Design review of an antibody Fv against bacterial L-dopachrome isomerase

The target is a bacterial L-dopachrome isomerase, or possibly one domain of it: MPFIFLQTNVKIDEPRAERLKAGLGKAIELVPGKSEQVLMVGLEGEKCLYLKGKNTPVAYIKVAVFGNRTHQGYAELSHAITALVHAELGILPTQIYVQYEDIPAWSVGSYFFGEER

The starting Fv, with each chain numbered sequentially: VH: EVQLQESGPSLVKPSQTLSLTCSVTGDSITNDQWSWIRKFPGNKLEYMGYINYSGSTTYHPSLKSRISITRDTSKNQHYLQLSSVTTEDTATYYCANFAGDYWGEGTLVTVSA VL: DIVLTQSPATLSVTPGDSVSLSCRASQSVLFLLHWYQQKSHESPRLLIKYADTRESGIPSRFSGSGSGTDFTLSINSVETEDFGMYFCQQVLRLPYTFGGGTKLEIK

Predicted complex (target, then binder):
Amino acid sequence: MPFIFLQTNVKIDEPRAERLKAGLGKAIELVPGKSEQVLMVGLEGEKCLYLKGKNTPVAYIKVAVFGNRTHQGYAELSHAITALVHAELGILPTQIYVQYEDIPAWSVGSYFFGEER
Amino acid sequence: EVQLQESGPSLVKPSQTLSLTCSVTGDSITNDQWSWIRKFPGNKLEYMGYINYSGSTTYHPSLKSRISITRDTSKNQHYLQLSSVTTEDTATYYCANFAGDYWGEGTLVTVSA
Amino acid sequence: DIVLTQSPATLSVTPGDSVSLSCRASQSVLFLLHWYQQKSHESPRLLIKYADTRESGIPSRFSGSGSGTDFTLSINSVETEDFGMYFCQQVLRLPYTFGGGTKLEIK
Repeated sequence: MPFIFLQTNVKIDEPRAERLKAGLGKAIELVPGKSEQVLMVGLEGEKCLYLKGKNTPVAYIKVAVFGNRTHQGYAELSHAITALVHAELGILPTQIYVQYEDIPAWSVGSYFFGEER
Repeated sequence: EVQLQESGPSLVKPSQTLSLTCSVTGDSITNDQWSWIRKFPGNKLEYMGYINYSGSTTYHPSLKSRISITRDTSKNQHYLQLSSVTTEDTATYYCANFAGDYWGEGTLVTVSA
Repeated sequence: DIVLTQSPATLSVTPGDSVSLSCRASQSVLFLLHWYQQKSHESPRLLIKYADTRESGIPSRFSGSGSGTDFTLSINSVETEDFGMYFCQQVLRLPYTFGGGTKLEIK
């Protein structure tokens, strides 16, 4: 039940979107118990984004995950996402932010899943 | 459709500077990033470096003291300069976009006295 | 630098045969590996990105698999147009590196 959302000021045409989606689908498998079968990917290009007050090429990726509070695989996932975005979009690794959100409650198909405690 | 074509001298003497031009048609060079790759005799490929959207460059560490990649957006061209060449720089030189979707035809440069 | 070792160096086959080409990395490159084809007197042509993602216009007889350090390019039922050189490339970290190539030739 992970969601990966990528925002960038670089243009993402259809071929690049397909490759990013496929690469993110492989990357999520670095998180135990997650696969592309349960992954939603969102991609937004050509956004107004600034880093250090400049609109040089940048990317901001949010990774929302239910059921992985120990953050297993996130170091590897961060490396994979960074390398993928650099290889596909040419954005320098130092201009790529990857943020993780531990999601305590989720719903799929009207079924609610919540972490206790 | 994006097309790339390398041009420049096919013969360079040792200690001189190798200079190549990549002419791009079908899109503005400001819409992509541009790489140089060379293929040595014996089929060894080496990624030499690239110039990004903002004009900043990244080079192979072994070439960093001798290589320059630049661009001229008004001519829609980007350039390779490799100084102090030796016979070991004899190769076919390719320009390509960073992601590897488009390649030039390649140009053989021989370094010989 | 990440070293990519391709094997075999040469593969002699008859059209219609199915083949597998190997690429081994000196350290893990995750899934960040590409495959290129280069025919005589042509520039490299991208076949497969990110281990197994076939590029647009590439015939379905080409497929990629593997992760980490061991990767395979498979060609089901080789056609006469497939003969040439095949290179793998890692794109995990700069400098990006290529394998030494496998030559696919007619028997």

All structures and binding effects described here come from prediction, and none has been measured.

The first variant combines heavy-chain Y53W with light-chain V91Y. In the starting design, Y53 in CDR-H2 rests against target V10 and P57, and V91 in CDR-L3 sits on target A87. The pair is predicted to be severely damaging, and the starting design remains the incumbent. No reliable bound arrangement emerges. Both substitutions add bulk at existing contacts, so crowding is plausible, though either could be responsible.

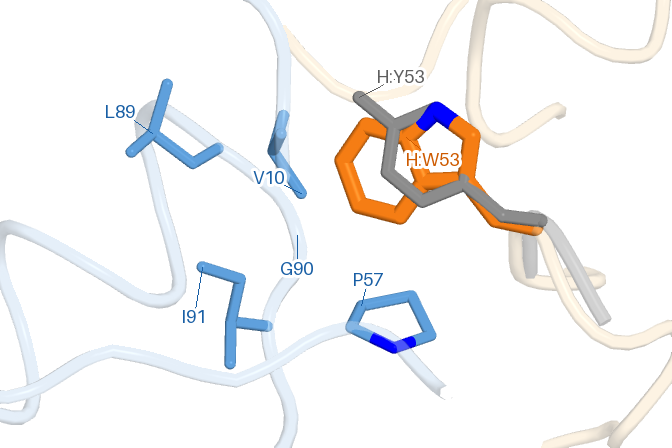
Heavy-chain Y53W is overlaid on the earlier pose, with the old side chain gray, the new one orange, and target V10, P57, L89, G90 and I91 blue. Dashes in these pictures mark polar contacts in a single prediction; the description keeps to bonds found in a majority of the models.

Heavy-chain N52S comes next, with light-chain E55D. N52 has no consistent target contact, while E55 in CDR-L2 forms a salt bridge with target R19. Computed binding goes down, and neither substitution is kept. S52 also finds no steady partner, and D55, shorter by a methylene, only grazes R19. The lost bridge is the visible change, but this pairing cannot establish it as the cause.

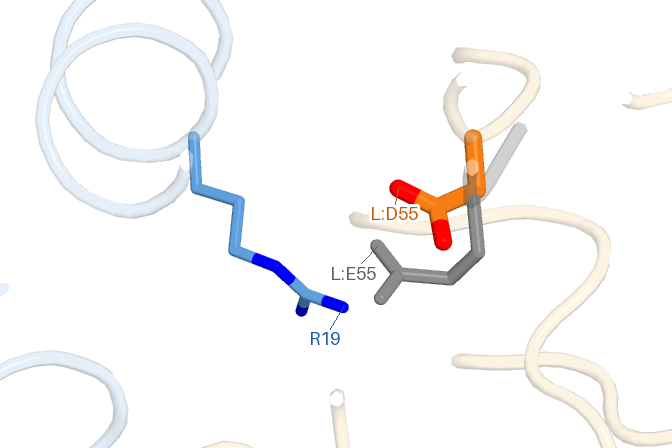
Light-chain E55D is shown beside target R19.

Heavy-chain A99F/D101Q alters CDR-H3, where A99 lightly brushes target R16, A87 and E88, and D101 forms salt bridges with target R16 and R19. Computed binding goes down sharply, leaving the incumbent in place. The Fv can no longer be positioned with confidence. A phenyl ring may not fit where a methyl did, and glutamine lacks the charge that complemented the arginines, but these effects cannot be separated.

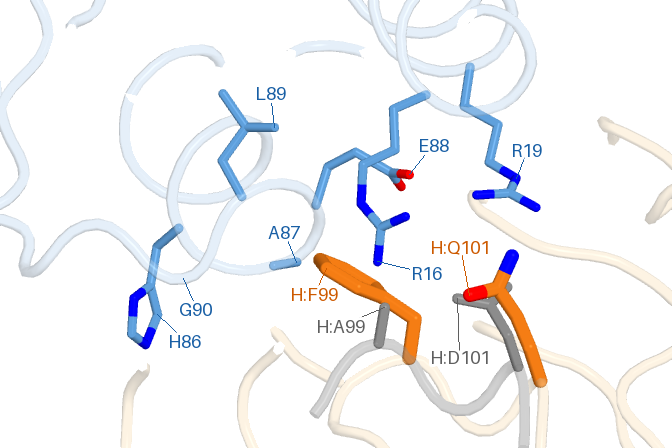
Heavy-chain A99F/D101Q is overlaid on the earlier pose near target R16, R19, A87 and E88.

Another variant joins heavy-chain A99G to light-chain L92Y. A99 has only its glancing contacts, and light-chain L92 in CDR-L3 scarcely reaches target A83. The combination is predicted to be advantageous and becomes the incumbent. G99 has no steady contact, whereas Y92 packs against A83. Target H86 gains a hydrogen bond from heavy-chain Y50 and packing from light-chain L94. Meanwhile, the salt bridges from heavy-chain D101 to target R19 and from light-chain K49 to target E88 disappear, and light-chain F31 leaves target A80. The tyrosine ring may cover the small helical alanine better, and glycine may let CDR-H3 settle, but neither earns the credit alone.

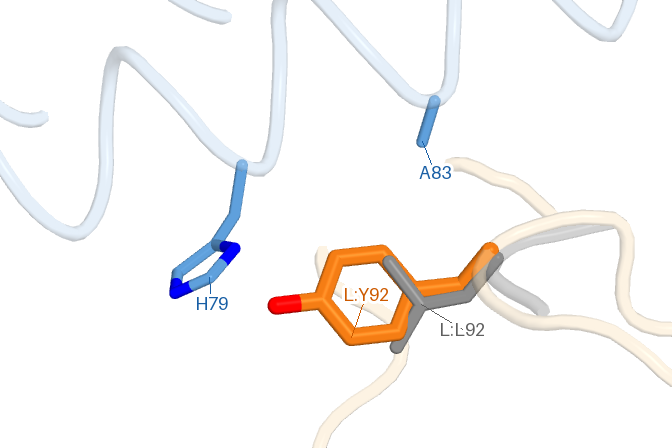
Light-chain L92Y appears with target H79 and A83.

Light-chain Y92D/L94M replaces the CDR-L3 residues now lying against target A83 and H86, respectively. It is predicted to be highly damaging and is dropped. With no dependable model of the complex, the new contacts are unknown. A carboxylate beside alanine would shed water without gaining a charged partner, which is a possible cost, although the methionine may contribute too.

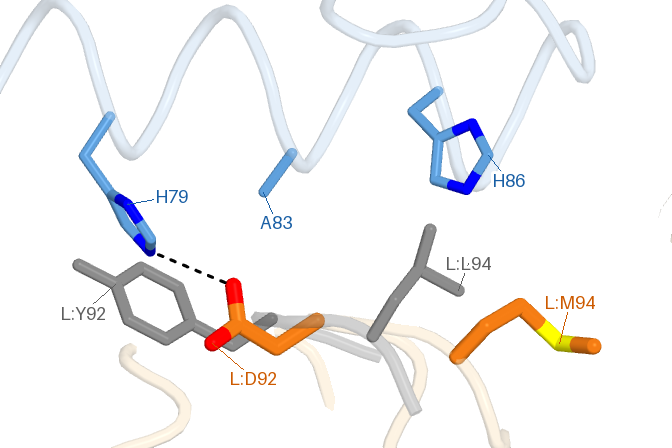
Light-chain Y92D/L94M is shown with target H79, A83 and H86.

Heavy-chain D32L exchanges a CDR-H1 aspartate, salt-bridged to target R16, for a hydrophobic residue. The substitution is predicted to be tolerated, with no clear gain, so the incumbent keeps D32. The leucine only skims R16. Elsewhere, light-chain K49 regains its bridge to target E88, and light-chain Y92 loses its packing on target A83. The R16 bridge may be worth little net energy, or these shifts may cancel.

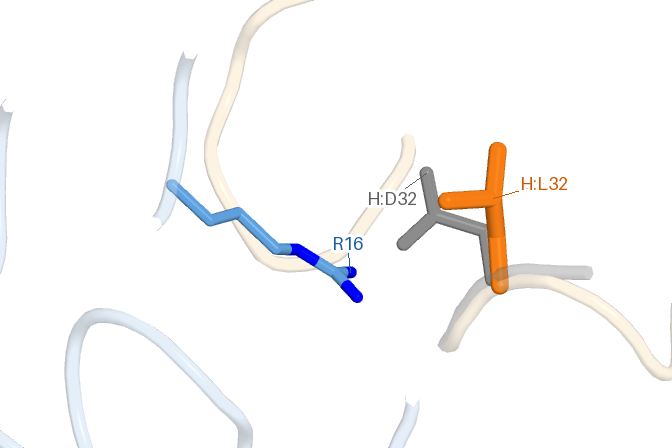
Heavy-chain D32L appears beside target R16.

Light-chain Y50Q changes a CDR-L2 tyrosine that lies against target R19, L84 and A87 and hydrogen bonds to target E88. Computed binding goes down, and the tyrosine stays. Q50 instead hydrogen bonds to the backbone of target R19 and G23, while its own backbone bonds to target K26. These polar contacts apparently cannot replace a ring that covers nonpolar helical surface while holding a hydroxyl near E88.

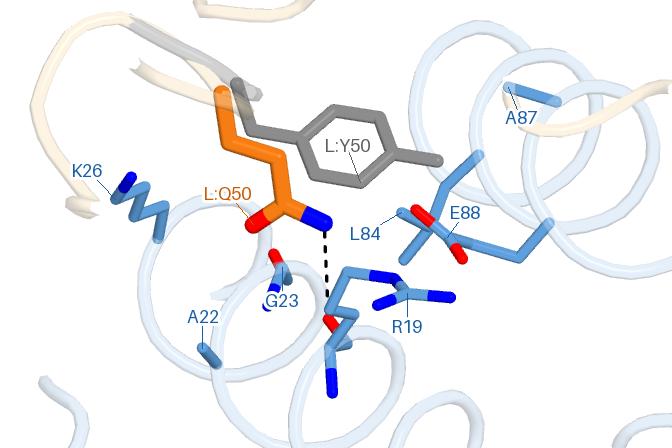
Light-chain Y50Q is drawn among target R19, G23, K26, L84, A87 and E88.

In light-chain Y96W, the residue replaced is a CDR-L3 tyrosine that both packs against and hydrogen bonds to target H86. Computed binding goes up, making this variant the incumbent. W96 gives up the hydrogen bond but spans target H86 and A87. Heavy-chain Y50, N52 and T58 gain packing on target G90, P57 and L92, respectively, while heavy-chain S54 leaves target P57 and heavy-chain F98 leaves H86. The gain belongs to this single substitution, probably because the broader indole covers more of the helix and helps seat CDR-H2.

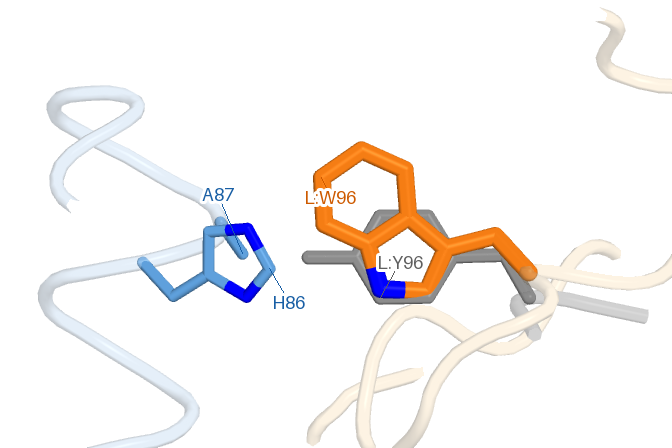
Light-chain Y96W is shown with target H86 and A87.

Light-chain V91S puts a small polar residue where valine rests on target A87. The change is predicted to be strongly damaging and is not carried forward. S91 makes only marginal contact with target A83 and A87, and light-chain L32 loses its packing against target L84. Valine's branched nonpolar side chain likely fills the space over A87 and supports neighboring contacts in a way serine cannot.

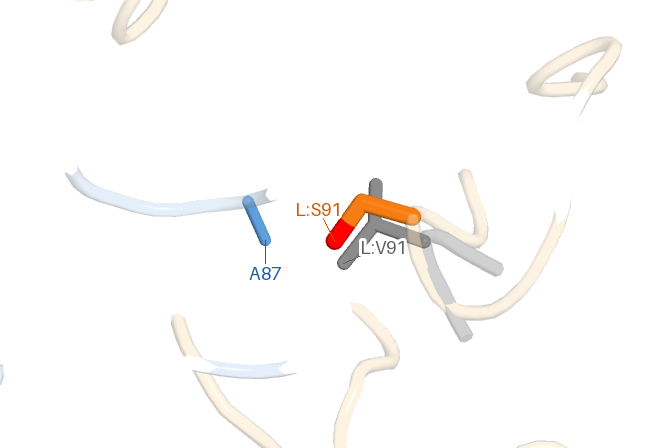
Light-chain V91S appears next to target A87.

The next variant is light-chain L32T/Y92I. L32 in CDR-L1 lies against target A83 and L84, and Y92 shares the A83 contact. Computed binding goes down steeply, so the incumbent stands. I92 still packs against A83, but T32 hardly reaches it and no longer meets L84. Light-chain L30 and F31 pick up target H79 and A80, respectively, while light-chain Y50 loses its hydrogen bond to the target E88 backbone. Reduced hydrophobic cover at position 32 is a reasonable explanation, though removing the ring at 92 may also matter.

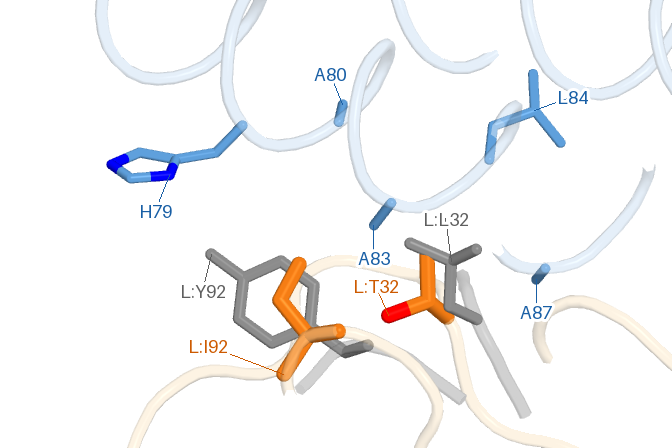
Light-chain L32T/Y92I is drawn with target H79, A80, A83, L84 and A87.

Light-chain L94R/W96F changes residues that both contact target H86, with W96 also covering target A87. This pair is predicted to be damaging and is set aside. R94 and F96 each keep contact with H86, but F96 misses A87. Heavy-chain Y50 loses its hydrogen bond to H86 and heavy-chain T58 leaves target L92, although the light-chain Y50 backbone gains a bond to target K26. The smaller ring may undo some of tryptophan's benefit, and the arginine's share is unknown.

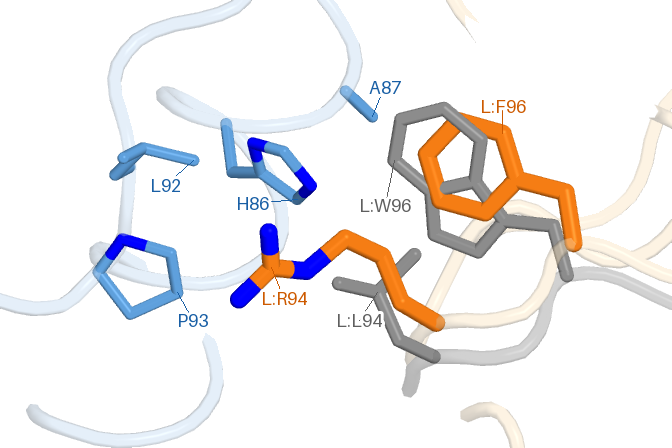
Light-chain L94R/W96F is shown near target H86, A87, L92 and P93.

Light-chain E55S swaps the glutamate paired with target R19 for serine. Computed binding is essentially unchanged, and the incumbent retains E55. S55 has no persistent target contact, so this salt bridge seems dispensable, perhaps because water solvates the separated charges about as well. Losing the bridge is therefore unlikely, by itself, to explain the earlier decline with heavy-chain N52S and light-chain E55D.

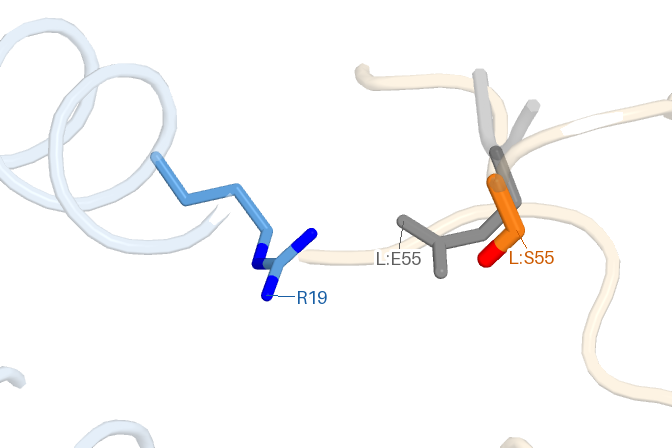
Light-chain E55S is drawn beside target R19.

Heavy-chain Y53V is paired with light-chain L94N. In the incumbent, Y53 lies against target V10 and P57 and hydrogen bonds to target R16, while L94 touches target H86. Computed binding goes down, and both substitutions are discarded. V53 retains only P57, and N94 has no stable contact. Heavy-chain N52 and T58 also come away from target P57 and L92. Thinner packing in both chains probably accounts for the decline, in unknown proportions.

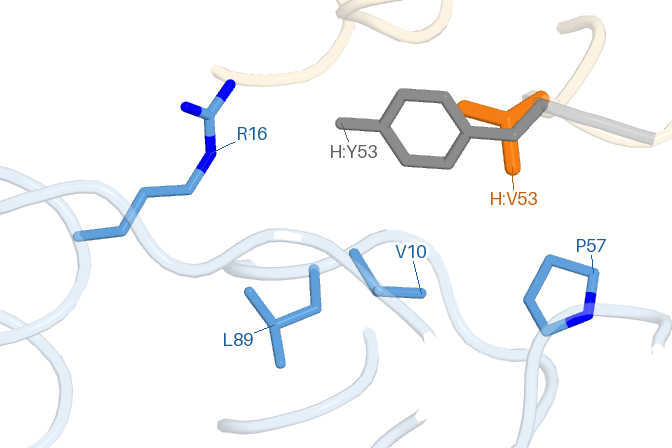
Heavy-chain Y53V appears with target V10, R16, P57 and L89.

Heavy-chain Y53Q with light-chain Y50R replaces a tyrosine in each chain. Y53 contacts target V10, R16 and P57, while light-chain Y50 packs against target R19, L84, A87 and E88 and hydrogen bonds to the side chain and backbone of E88. The variant is predicted to be very damaging, and the incumbent holds. No trustworthy binding geometry is found. Removing both rings plausibly strips away important packing, and the new arginine could also be repelled by target R19.

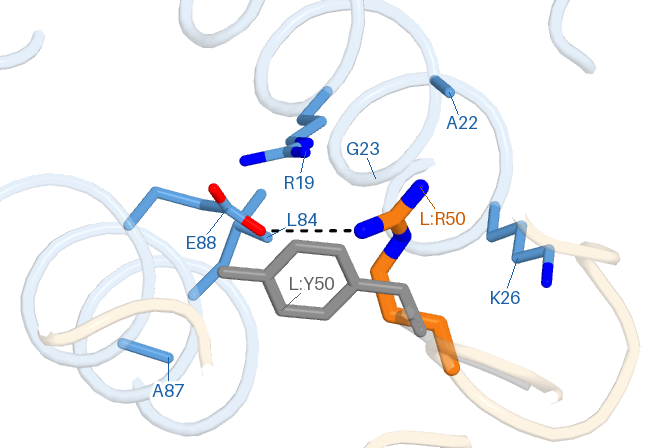
Light-chain Y50R is shown among target R19, K26, L84, A87 and E88.

Heavy-chain F98E accompanies light-chain L94F. F98 in CDR-H3 covers target A87 and G90, and L94 sits against target H86. Computed binding goes down by a wide margin, so neither is adopted. E98 forms a salt bridge with target R16, and F94 still meets H86. Heavy-chain N31 and Y53 gain contacts with target K11, and heavy-chain Q33 packs against target L89. However, heavy-chain N52 and S54 lose target P57 and T56, and light-chain Y50 loses target R19. The new ion pair seems a poor exchange for aromatic cover at the helix end, though L94F may share the blame.

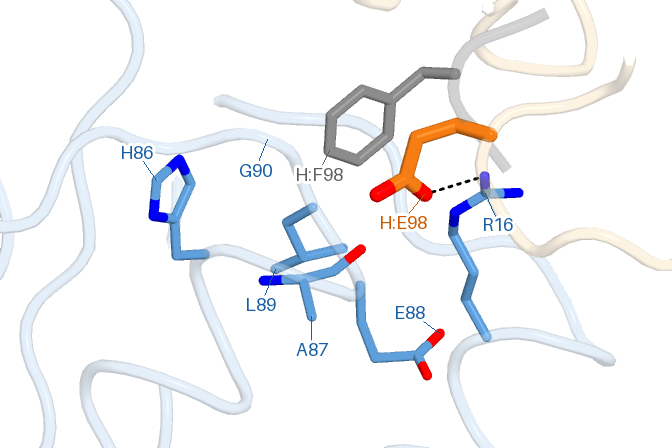
Heavy-chain F98E is drawn with target R16 and H86 through G90.

Light-chain L30P/D52L alters a CDR-L1 leucine resting on target A80 and a CDR-L2 aspartate salt-bridged to target K26. The result is predicted to be severely damaging, and the incumbent is unchanged. P30 makes no lasting contact, and L52 lies against K26 without complementing its charge. Light-chain Y92 gains target H79, while heavy-chain T58 loses target L92. Lost packing, a proline-distorted loop or the missing ion pair could each contribute.

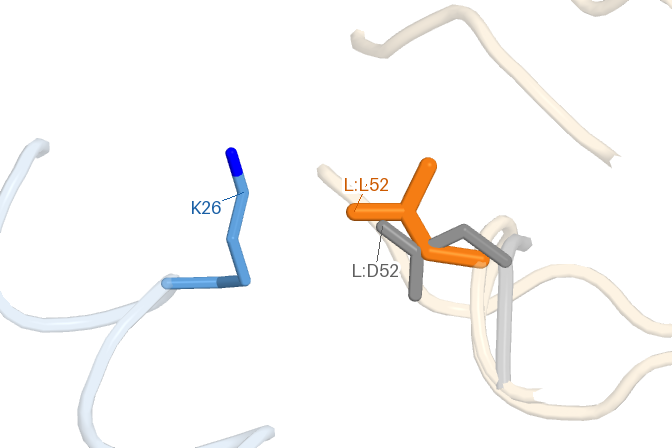
Light-chain D52L appears beside target K26.

The best design overall carries heavy-chain A99G and light-chain L92Y/Y96W. Its computed binding is far better than that of the starting Fv, and its interface is predicted with confidence.

Its sequence is: VH: EVQLQESGPSLVKPSQTLSLTCSVTGDSITNDQWSWIRKFPGNKLEYMGYINYSGSTTYHPSLKSRISITRDTSKNQHYLQLSSVTTEDTATYYCANFGGDYWGEGTLVTVSA VL: DIVLTQSPATLSVTPGDSVSLSCRASQSVLFLLHWYQQKSHESPRLLIKYADTRESGIPSRFSGSGSGTDFTLSINSVETEDFGMYFCQQVYRLPWTFGGGTKLEIK

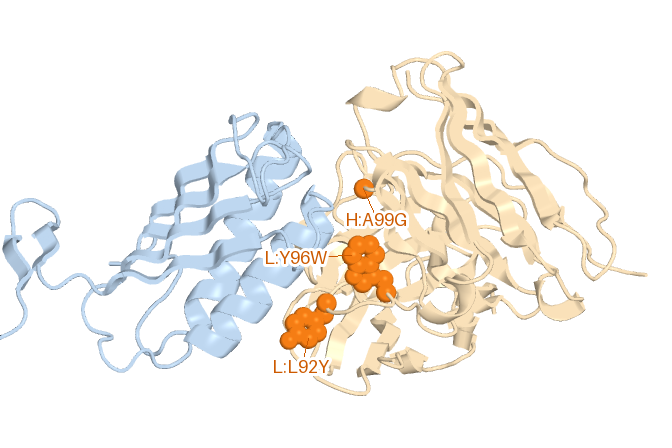
The whole final complex shows the target in pale blue and the binder in pale orange, with side chains that differ from the start as orange spheres.

The predictions favor close nonpolar cover over the target helix from A80 to E88 and the loop that follows. Single substitutions give the clearest evidence, all in the light chain: tryptophan at 96 across target H86 and A87, valine at 91 against target A87, and tyrosine at 50 to pack on the helices and hydrogen bond to target E88. Paired substitutions lend less certain support to light-chain Y92 over target A83, light-chain leucines at 30, 32 and 94, heavy-chain F98 over target A87 and G90, heavy-chain Y53 against target V10 and P57, and a small residue at heavy-chain 99.

Some salt bridges appear negotiable, since either heavy-chain D32 or light-chain E55 can be replaced with little change in computed binding. That freedom is not established for heavy-chain D101 or for light-chain D52, which pairs with target K26. The predictions disfavor trading the packing residues for smaller polar or charged ones, even when new hydrogen bonds or ion pairs form. Added bulk also calls for caution at light-chain 91 and heavy-chain 53 and 99, where larger aromatics occur only in pairs predicted to be severely damaging.